Our target is a DUF3788 domain-containing protein, and the binder we set against it is an antibody Fv.

Here is the target: MNWQDAFFQDTKPTFEQINEFINNPLWDKLNKTLVSTYNVEPKLEYSKCSMQRGWNVKYKKRGKSLCTLYPQEGYFKALVIVSESNRVEVDLFINTCCDYIKKIYNEVNFFNGSKWLMIQVDSLLVLNDMLELIKFRA

And here is the starting design: VH: QVQLVQSGAEVKKPGASVKVSCKASGYNLTNSFINWVRQAPGQGLEWMGEIVFDSGRAYYDEKFQGRVTMTRDTSISTAYMELSRLRSDDTAVYYCARLSRLLLLGFDYWGQGTTVTVSS VL: DIQMTQSPSFLSASVGDRVTITCRASQSIYRSLAWYQQKPEKAPKRLIYKASNLYSGVPSRFSGSGSGTEFTLTISSLQPEDFATYYCQQFANYPLTFGQGTKLEIK

This is the structural model for those sequences.
């Protein structure tokens, strides 16, 4: 079942329902790490975008997006933004990342001062690299 | 100083269950991921599963699915592992361990271990 | 599942020797590897995280290296307290598997 079909705009899920749908320890690890590291709370927002329709989970700190999380059955996707002002540091960091993260980063160009990385999170390798990328945003 | 203190040794018969406790001393387990690892006599370490302390959600290695239950009590900072339908090859030392907060990689603190002996 | 294979299974060495223990993963785990020391009848003790980073309080004679599928733990000058069993563990994906261990004995 697709996430967008499980909860419509007028049927807002609880965080427990999201966790049950994903049913993956990586979701718990990500959310707990973000809350404890940045002292922030997640917020649910509905997206009408045809590519990412449905309820998503957003983390922001001082007006900046840390990430946007899109539930899937068995995994999740994360949108992480890299500012061009951090380009030199991030380019060096990416060389230490797994091949999947390198591929995603190199496929996306800077547009209006940022790269928008849509990352499928289905392993601890990817999760840990993603968490390092978020540090540049905070 | 952080310590994980486990319950004492247990002797059980085949078919019984055992419940091992793991209590934090010197800090609480909020935001912690508690793992359970066992070691049969003369053998290596075997990962059994992990519990998210805050939510109580647990994830098990497939070989233990259906026999193991991991729980916790947040009011006393204690995690539990229960193994049912015990067999003689479940004889082992059972450890709890905390997932390190350094990039969620490695177990940084271990309990002292609980010996479980399963014999007729 | 990611299988972790250590070699050698047993190693006999003298105080002052340089020893190297290897750990091989069945698929790339990049740098998502930890090392532990376990003495008889004791719980494992943390040594190294992320392949090469020492935990606070670990003597500088211990070092780790490697990435991908091949990893090493090196003790540059073996001390009497270093005779123990050493385990690697991968954190790339569940289940979080261990190597079978390397027992380091006094010669």
């Amino acid at each position: 079942m697709n996430w967008q079909d499980a909860f419509f705009q007028d049927t807002k899920p609880t965080f427990e329902q999201i966790n049950e749908f994903i049913n993956n320890p990586l979701w718990d690890k990500l959310n707990k790490t973000l809350v404890s590291t940045y002292n922030v709370e997640p917020k649910l927002e509905y997206s009408k975008c045809s590519m990412q329709r449905g309820w998503n989970v957003k983390y922001k700190k001082r007006g900046k997006s840390l990430c946007t999380l899109y539930p899937q059955e068995g995994y999740f996707k994360a949108l992480v933004i890299v500012s061009e002002s951090n380009r030199v540091e991030v380019d060096l960091f990416i060389n230490t990342c797994c091949d999947y993260i390198k591929k995603i980063y190199n496929e996306v160009n800077f547009f209006n001062g940022s790269k928008w990385l849509m990352i499928q999170v289905d392993s601890l390798l990817v999760l840990n690299d993603m968490l390092e990328l978020i540090k540049f945003r905070a | 100083q952080v310590q994980l203190v486990q319950s004492g040794a247990e002797v059980k018969k085949p078919g019984a269950s055992v419940k091992v406790s793991c209590k934090a001393s010197g800090y609480n387990l909020t935001n912690s991921f508690i793992n359970w690892v066992r070691q049969a006599p003369g053998q290596g370490l075997e990962w059994m599963g992990e519990i998210v302390f805050d939510s109580g959600r647990a994830y098990y290695d497939e070989k233990f699915q259906g026999r193991v239950t991991m729980t916790r009590d947040t009011s006393i900072s204690t995690a539990y592992m229960e193994l049912s339908r015990l067999r003689s090859d479940d004889t082992a030392v059972y450890y709890c361990a905390r997932l390190s907060r350094l990039l969620l990689l490695g177990f940084d603190y271990w309990g002292q271990g609980t010996t479980v002996t399963v014999s007729s | 599942d990611i299988q972790m294979t250590q070699s050698p299974s047993f190693l006999s060495a003298s105080v002052g020797d340089r020893v190297t223990i290897t750990c091989r993963a069945s698929q790339s785990i990049y740098r998502s590897l930890a090392w532990y020391q376990q003495k008889p009848e004791k719980a494992p003790k943390r040594l190294i995280y992320k392949a090469s980073n020492l935990y606070s309080g670990v003597p500088s004679r211990f070092s780790g290296s490697g990435s991908g599928t091949e990893f090493t733990l090196t003790i540059s000058s073996l001390q009497p307290e270093d005779f123990a069993t050493y385990y690697c563990q991968q954190f790339a994906n569940y289940p979080l598997t261990f190597g079978q261990g390397t027992k380091l004995e006094i010669k």

Residues are numbered sequentially along each chain, without an antibody numbering scheme, and the antibody's are always marked heavy or light. The site on the target is mostly helical. One stretch, from E16 to K32, offers asparagines, the ring of P25 and charged side chains such as D28, K29 and K32. A second, from D122 to L131, brings the hydrophobic L124, L125 and L127, and a short segment from C97 to D99 completes the surface.

Every structure and binding effect here is computed, and none is measured. Each trial makes a swap in the best design so far, which we call the baseline.

## Trial 1: light Y94L

We begin with light Y94L, in CDR-L3, which is predicted to diminish binding sharply. The tyrosine rests against target P25 and L124 and hydrogen bonds to target K29. Leucine is hydrophobic but has neither the ring nor the hydroxyl, and the variant cannot be placed reliably on the target. Either loss could be responsible.

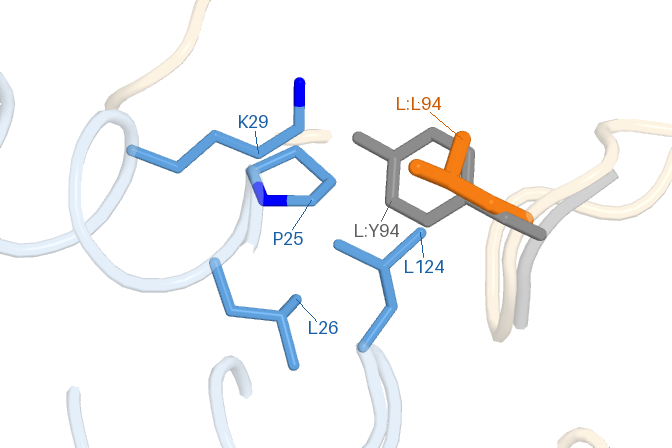
Light Y94L is laid onto the baseline pose, with the old side chain gray, the new one orange, and target P25, L26, K29 and L124 blue. Here and below, any dashes link polar atoms that lie close in one sampled model; a bond that most other predictions lack is treated as absent in the text.

## Trial 2: heavy E50D

With heavy E50D, in CDR-H2, the antibody is expected to be a much weaker binder. The glutamate forms a salt bridge with target K29. Aspartate keeps the charge but is one methylene shorter, and no dependable binding mode emerges. We can infer that the charge needs enough reach to meet the lysine.

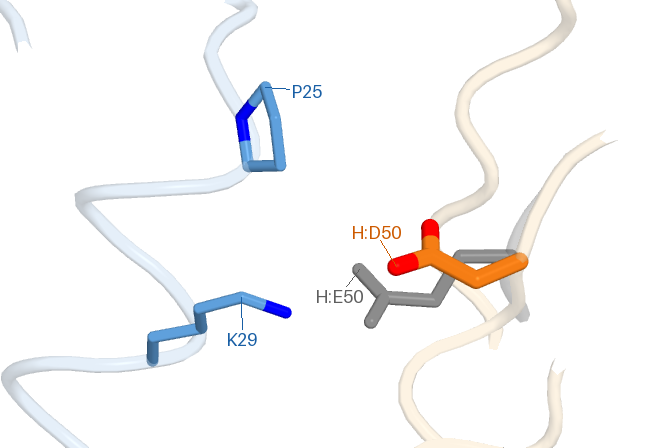
Heavy E50D is overlaid on the baseline pose beside target P25 and K29.

## Trial 3: heavy Y59S

Staying in CDR-H2, we try heavy Y59S, and it is predicted to diminish binding greatly. This tyrosine lies against target N24 and P25 and hydrogen bonds to target D28. With serine, the pose becomes uncertain. Its hydroxyl probably sits too near the backbone to make the same bond, and there is no ring to cover the proline.

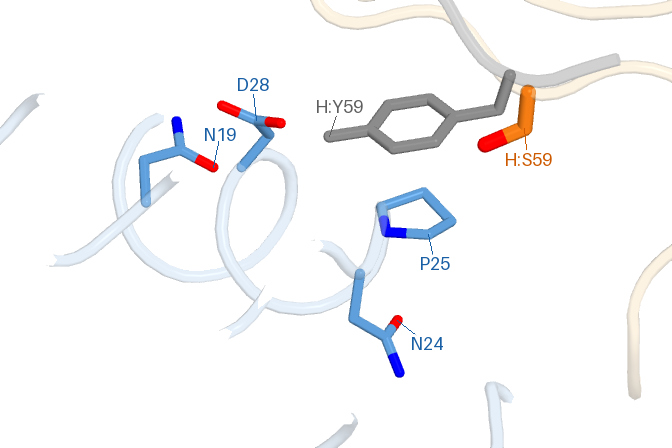
Heavy Y59S is set on the baseline pose with target N19, N24, P25 and D28.

## Trial 4: heavy D54P

Heavy D54P, in the same loop, is expected to give a weaker binder. The aspartate leans on target K32 and forms a salt bridge with it, whereas the proline variant has no trustworthy placement. Proline both removes the charge and constrains the backbone, and we cannot separate those effects.

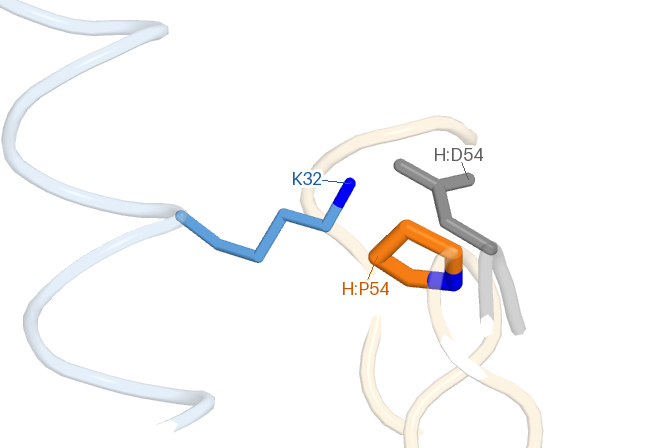
Heavy D54P is superimposed on the baseline pose next to target K32.

## Trial 5: light Y94Q

Back in CDR-L3, light Y94Q is predicted to diminish binding severely. Glutamine could in principle hydrogen bond to target K29, as the tyrosine does, yet the modelled complex is uncertain. A flexible polar side chain seems a poor substitute for a ring seated on target P25 and L124.

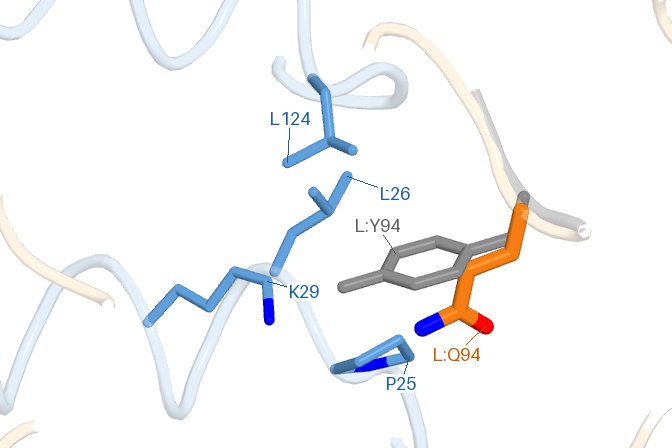
Light Y94Q is laid onto the baseline pose among target P25, L26, K29 and L124.

## Trial 6: light Y94F

What about light Y94F? This variant is expected to be a far weaker binder. Phenylalanine keeps the ring that meets target P25 and L124 and lacks only the hydroxyl that bonds to target K29, but even that leaves the pose in doubt. Taken with glutamine, it suggests that this position needs a polar group held precisely in place by a ring.

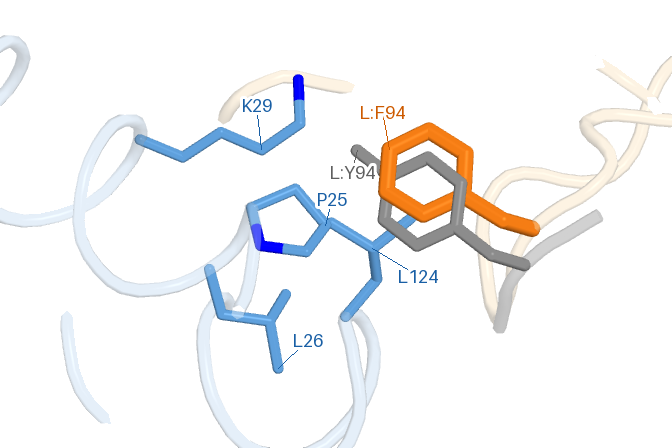
Light Y94F appears with target P25, L26, K29 and L124.

## Trial 7: light A92L

Light A92L, also in CDR-L3, is predicted to diminish binding markedly. The alanine's backbone hydrogen bonds to the backbone of target L124 and L125, which requires the chains to approach closely. The leucine variant yields no convincing arrangement, perhaps because its bulk interferes with that approach.

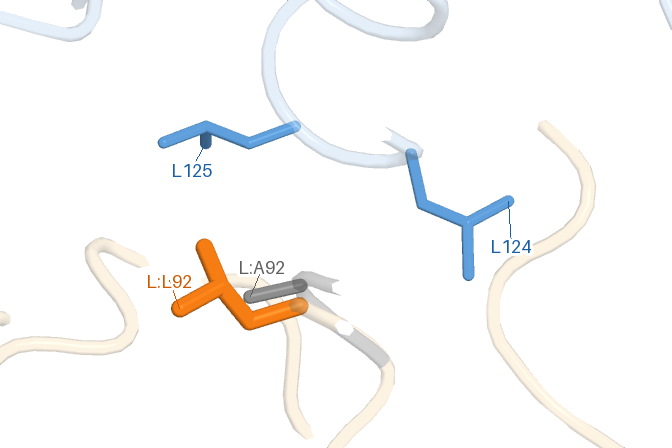
Light A92L is shown beside target L124 and L125.

## Trial 8: light F91Y

Next door, light F91Y is expected to make a much weaker binder. The phenylalanine only grazes target L124, and the tyrosine variant cannot be positioned with confidence. So slight a contact does not explain the result, though the added hydroxyl might disturb the antibody's own packing.

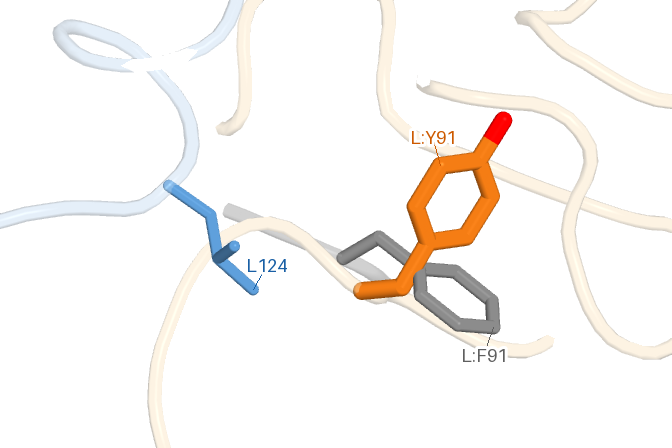
Light F91Y is overlaid on the baseline pose near target L124.

## Trial 9: light Y94A

Now comes light Y94A, a swap predicted to diminish binding steeply. A methyl group offers little to replace the tyrosine's packing on target P25 and L124, and nothing to bond with target K29. No reliable pose remains, so making room here appears to be no help. Our baseline is still the starting design.

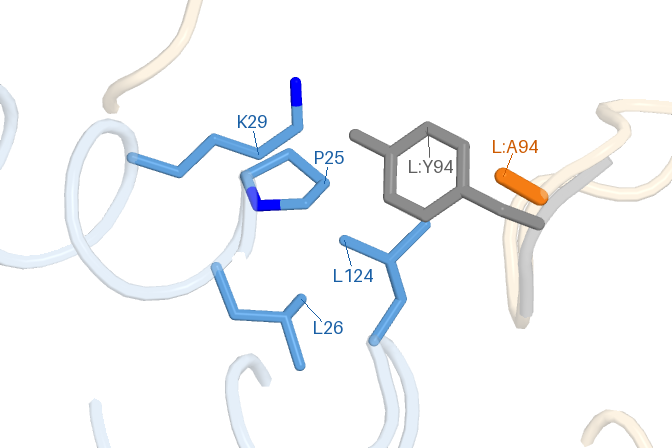
Light Y94A is set on the baseline pose with target P25, L26, K29 and L124.

## Trial 10: light S32A

We move to CDR-L1, where light S32A is predicted to boost binding. Serine and alanine both just brush target L125. The new contacts appear elsewhere, in CDR-H3, as heavy L103 settles against target L127 and heavy L104 against target N128. Removing a hydroxyl beside a leucine may let the surfaces fit more snugly, though that is an inference. This design becomes the baseline.

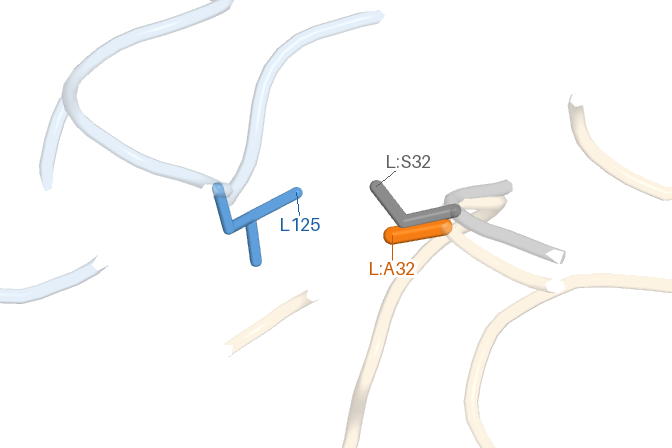
Light S32A is shown next to target L125.

## Trial 11: light Y55Q

Add light Y55Q, in CDR-L2, and the antibody is expected to be a stronger binder. Neither tyrosine nor glutamine makes a lasting contact with the target here, so the contacts offer no explanation. We carry the swap forward alongside light S32A.

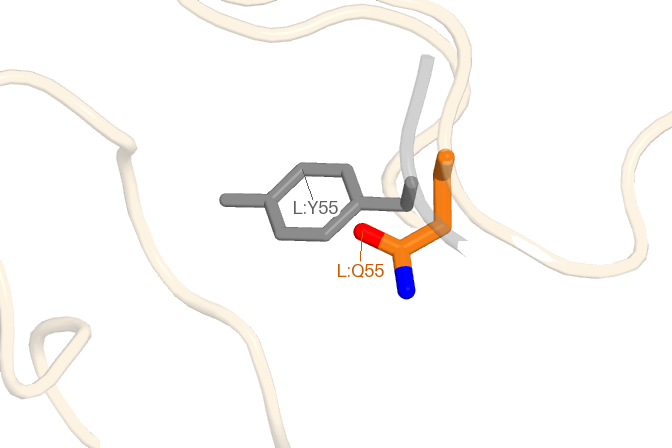
Light Y55Q is shown with no target residue near enough to draw.

## Trial 12: light Y94L

On this updated baseline we repeat light Y94L, which is again predicted to diminish binding sharply. The tyrosine still touches target P25 and L124 and bonds to target K29, and leucine again leaves the complex ill defined. The swaps we have kept do not appear to ease the dependence on this residue.

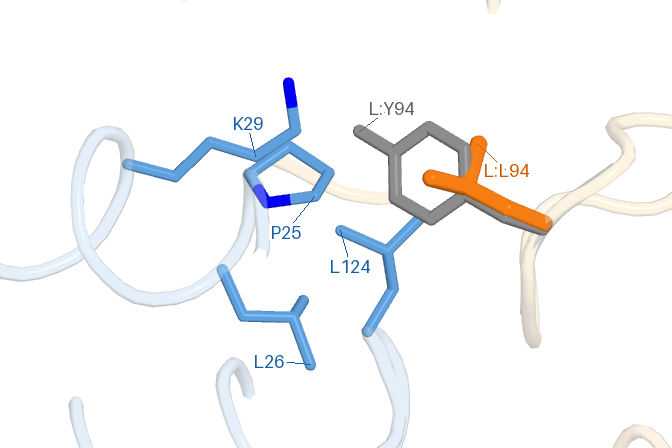
Light Y94L is seen among target P25, L26, K29 and L124.

## Trial 13: light A92D

The light A92D variant is expected to be a far weaker binder. In the baseline, the alanine packs against target L125 as well as making its backbone bonds to target L124 and L125. With aspartate, we get no credible pose. Like leucine, it may simply be too large, and a charge beside the target's leucines could add to the cost.

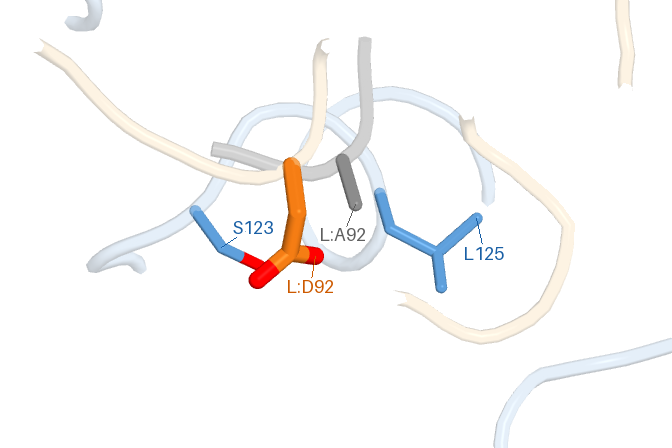
Light A92D appears with target S123 and L125.

## Trial 14: heavy L99E

In CDR-H3, heavy L99E is predicted to boost binding greatly. Where leucine only rests against target K29, glutamate forms a salt bridge with it, joining heavy E50 and light Y94 around that lysine. Heavy D54 loses its packing against target K32, although their salt bridge survives.

A lysine enclosed in an interface gives up contact with water, and a carboxylate can compensate for that as a leucine cannot. That is the likely source of the gain, and the swap joins the baseline.

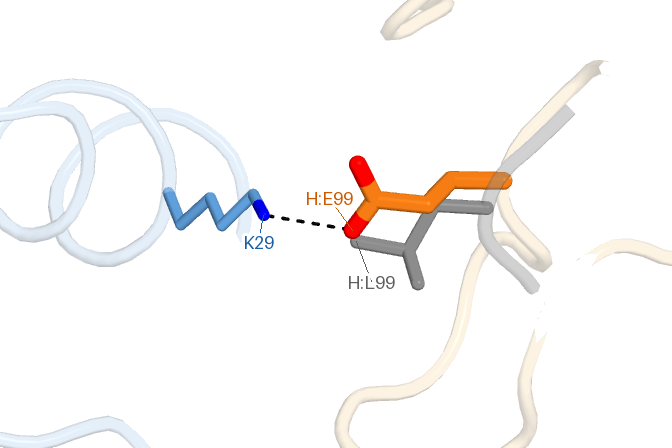
Heavy L99E is shown with target K29.

## Trial 15: heavy E50Q

From there, heavy E50Q is expected to produce a much weaker binder. Glutamine has about the reach of glutamate but cannot form its salt bridge to target K29, and the placement becomes unreliable even with heavy E99 present. Recall that aspartate keeps the charge without the length. Together, these results suggest that the position needs both.

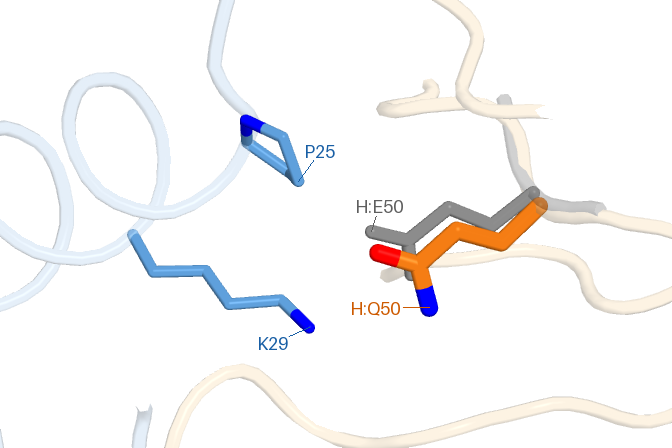
Heavy E50Q is laid onto the baseline pose beside target P25 and K29.

## Trial 16: light A92L

We revisit light A92L on the current baseline, and it is predicted to diminish binding by a wide margin. This time there is a pose to inspect. Leucine still packs against target L125 and keeps the backbone bond to target L124, but the backbone bond to target L125 is gone. That supports the idea that extra bulk disrupts the close pairing of the backbones.

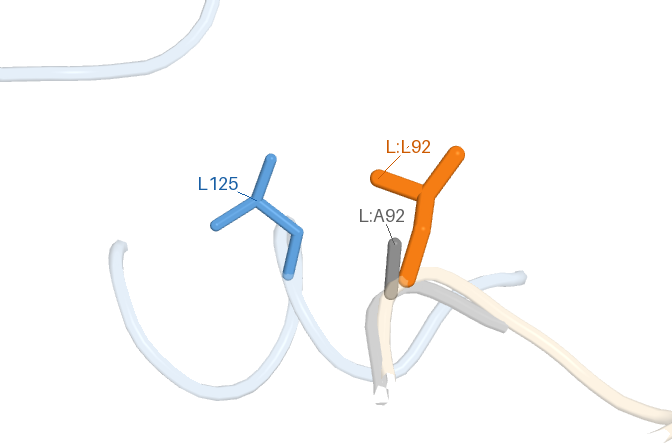
Light A92L is seen beside target L125.

## Trial 17: heavy Y59W

With heavy Y59W, the design is expected to be a weaker binder. Tryptophan preserves the tyrosine's packing against target N23, N24 and P25 but loses the hydrogen bond to target D28. Heavy R57 also stops packing against target E20. The setback is milder than serine's on the starting design, which suggests that a ring does part of the job and a well-placed hydroxyl completes it.

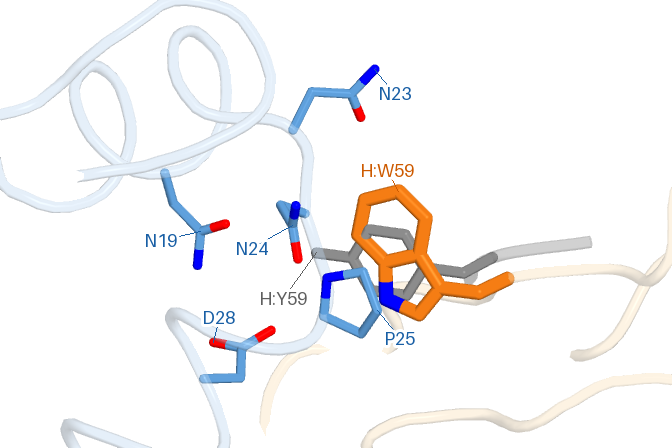
Heavy Y59W appears with target N19, N23, N24, P25 and D28.

## What the target asks of a binder

The best design combines light S32A/Y55Q with heavy L99E. It is expected to be a far stronger binder than the starting antibody, and its interface is modelled with confidence.

Here is its sequence: VH: QVQLVQSGAEVKKPGASVKVSCKASGYNLTNSFINWVRQAPGQGLEWMGEIVFDSGRAYYDEKFQGRVTMTRDTSISTAYMELSRLRSDDTAVYYCARESRLLLLGFDYWGQGTTVTVSS VL: DIQMTQSPSFLSASVGDRVTITCRASQSIYRALAWYQQKPEKAPKRLIYKASNLQSGVPSRFSGSGSGTEFTLTISSLQPEDFATYYCQQFANYPLTFGQGTKLEIK

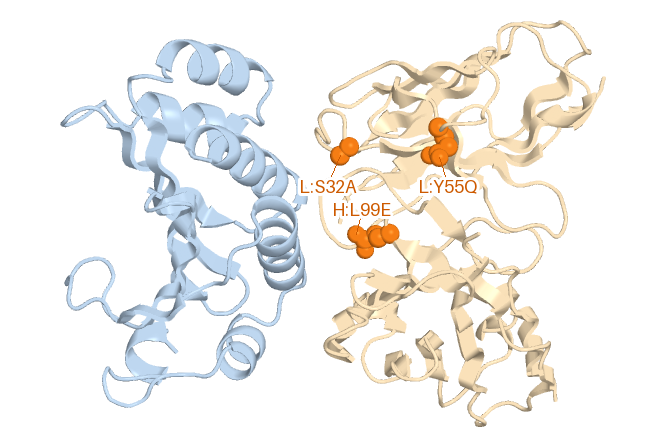
The whole final complex shows the target in pale blue, the binder in pale orange, and the side chains changed from the start as orange spheres.

Above all, the predictions favor surrounding target K29 with suitable partners: glutamates at heavy 50 and heavy 99, and tyrosine at light 94. They argue against shortening or neutralizing heavy E50, and against replacing light Y94, even with phenylalanine. Along the same stretch, they prefer tyrosine at heavy 59, to cover target P25 and bond to target D28, and aspartate over proline at heavy 54, opposite target K32.

At target L124 and L125, they favor a small, nonpolar side chain that lets the backbones meet. That means alanine at light 92, avoiding bulk or charge. Nearby, they prefer to do without a hydroxyl, choosing alanine at light 32 and phenylalanine at light 91. Glutamine at light 55 is favored too, for reasons the contacts do not reveal.

Heavy F33, V52, R57, L103 and L104, with light Y30 and N93, complete the modelled interface, but these trials do not test what else might serve there. The overall predicted preference is for well-placed acids at the target's lysines, tyrosines that both pack and hydrogen bond, and a close, uncrowded fit against its leucines.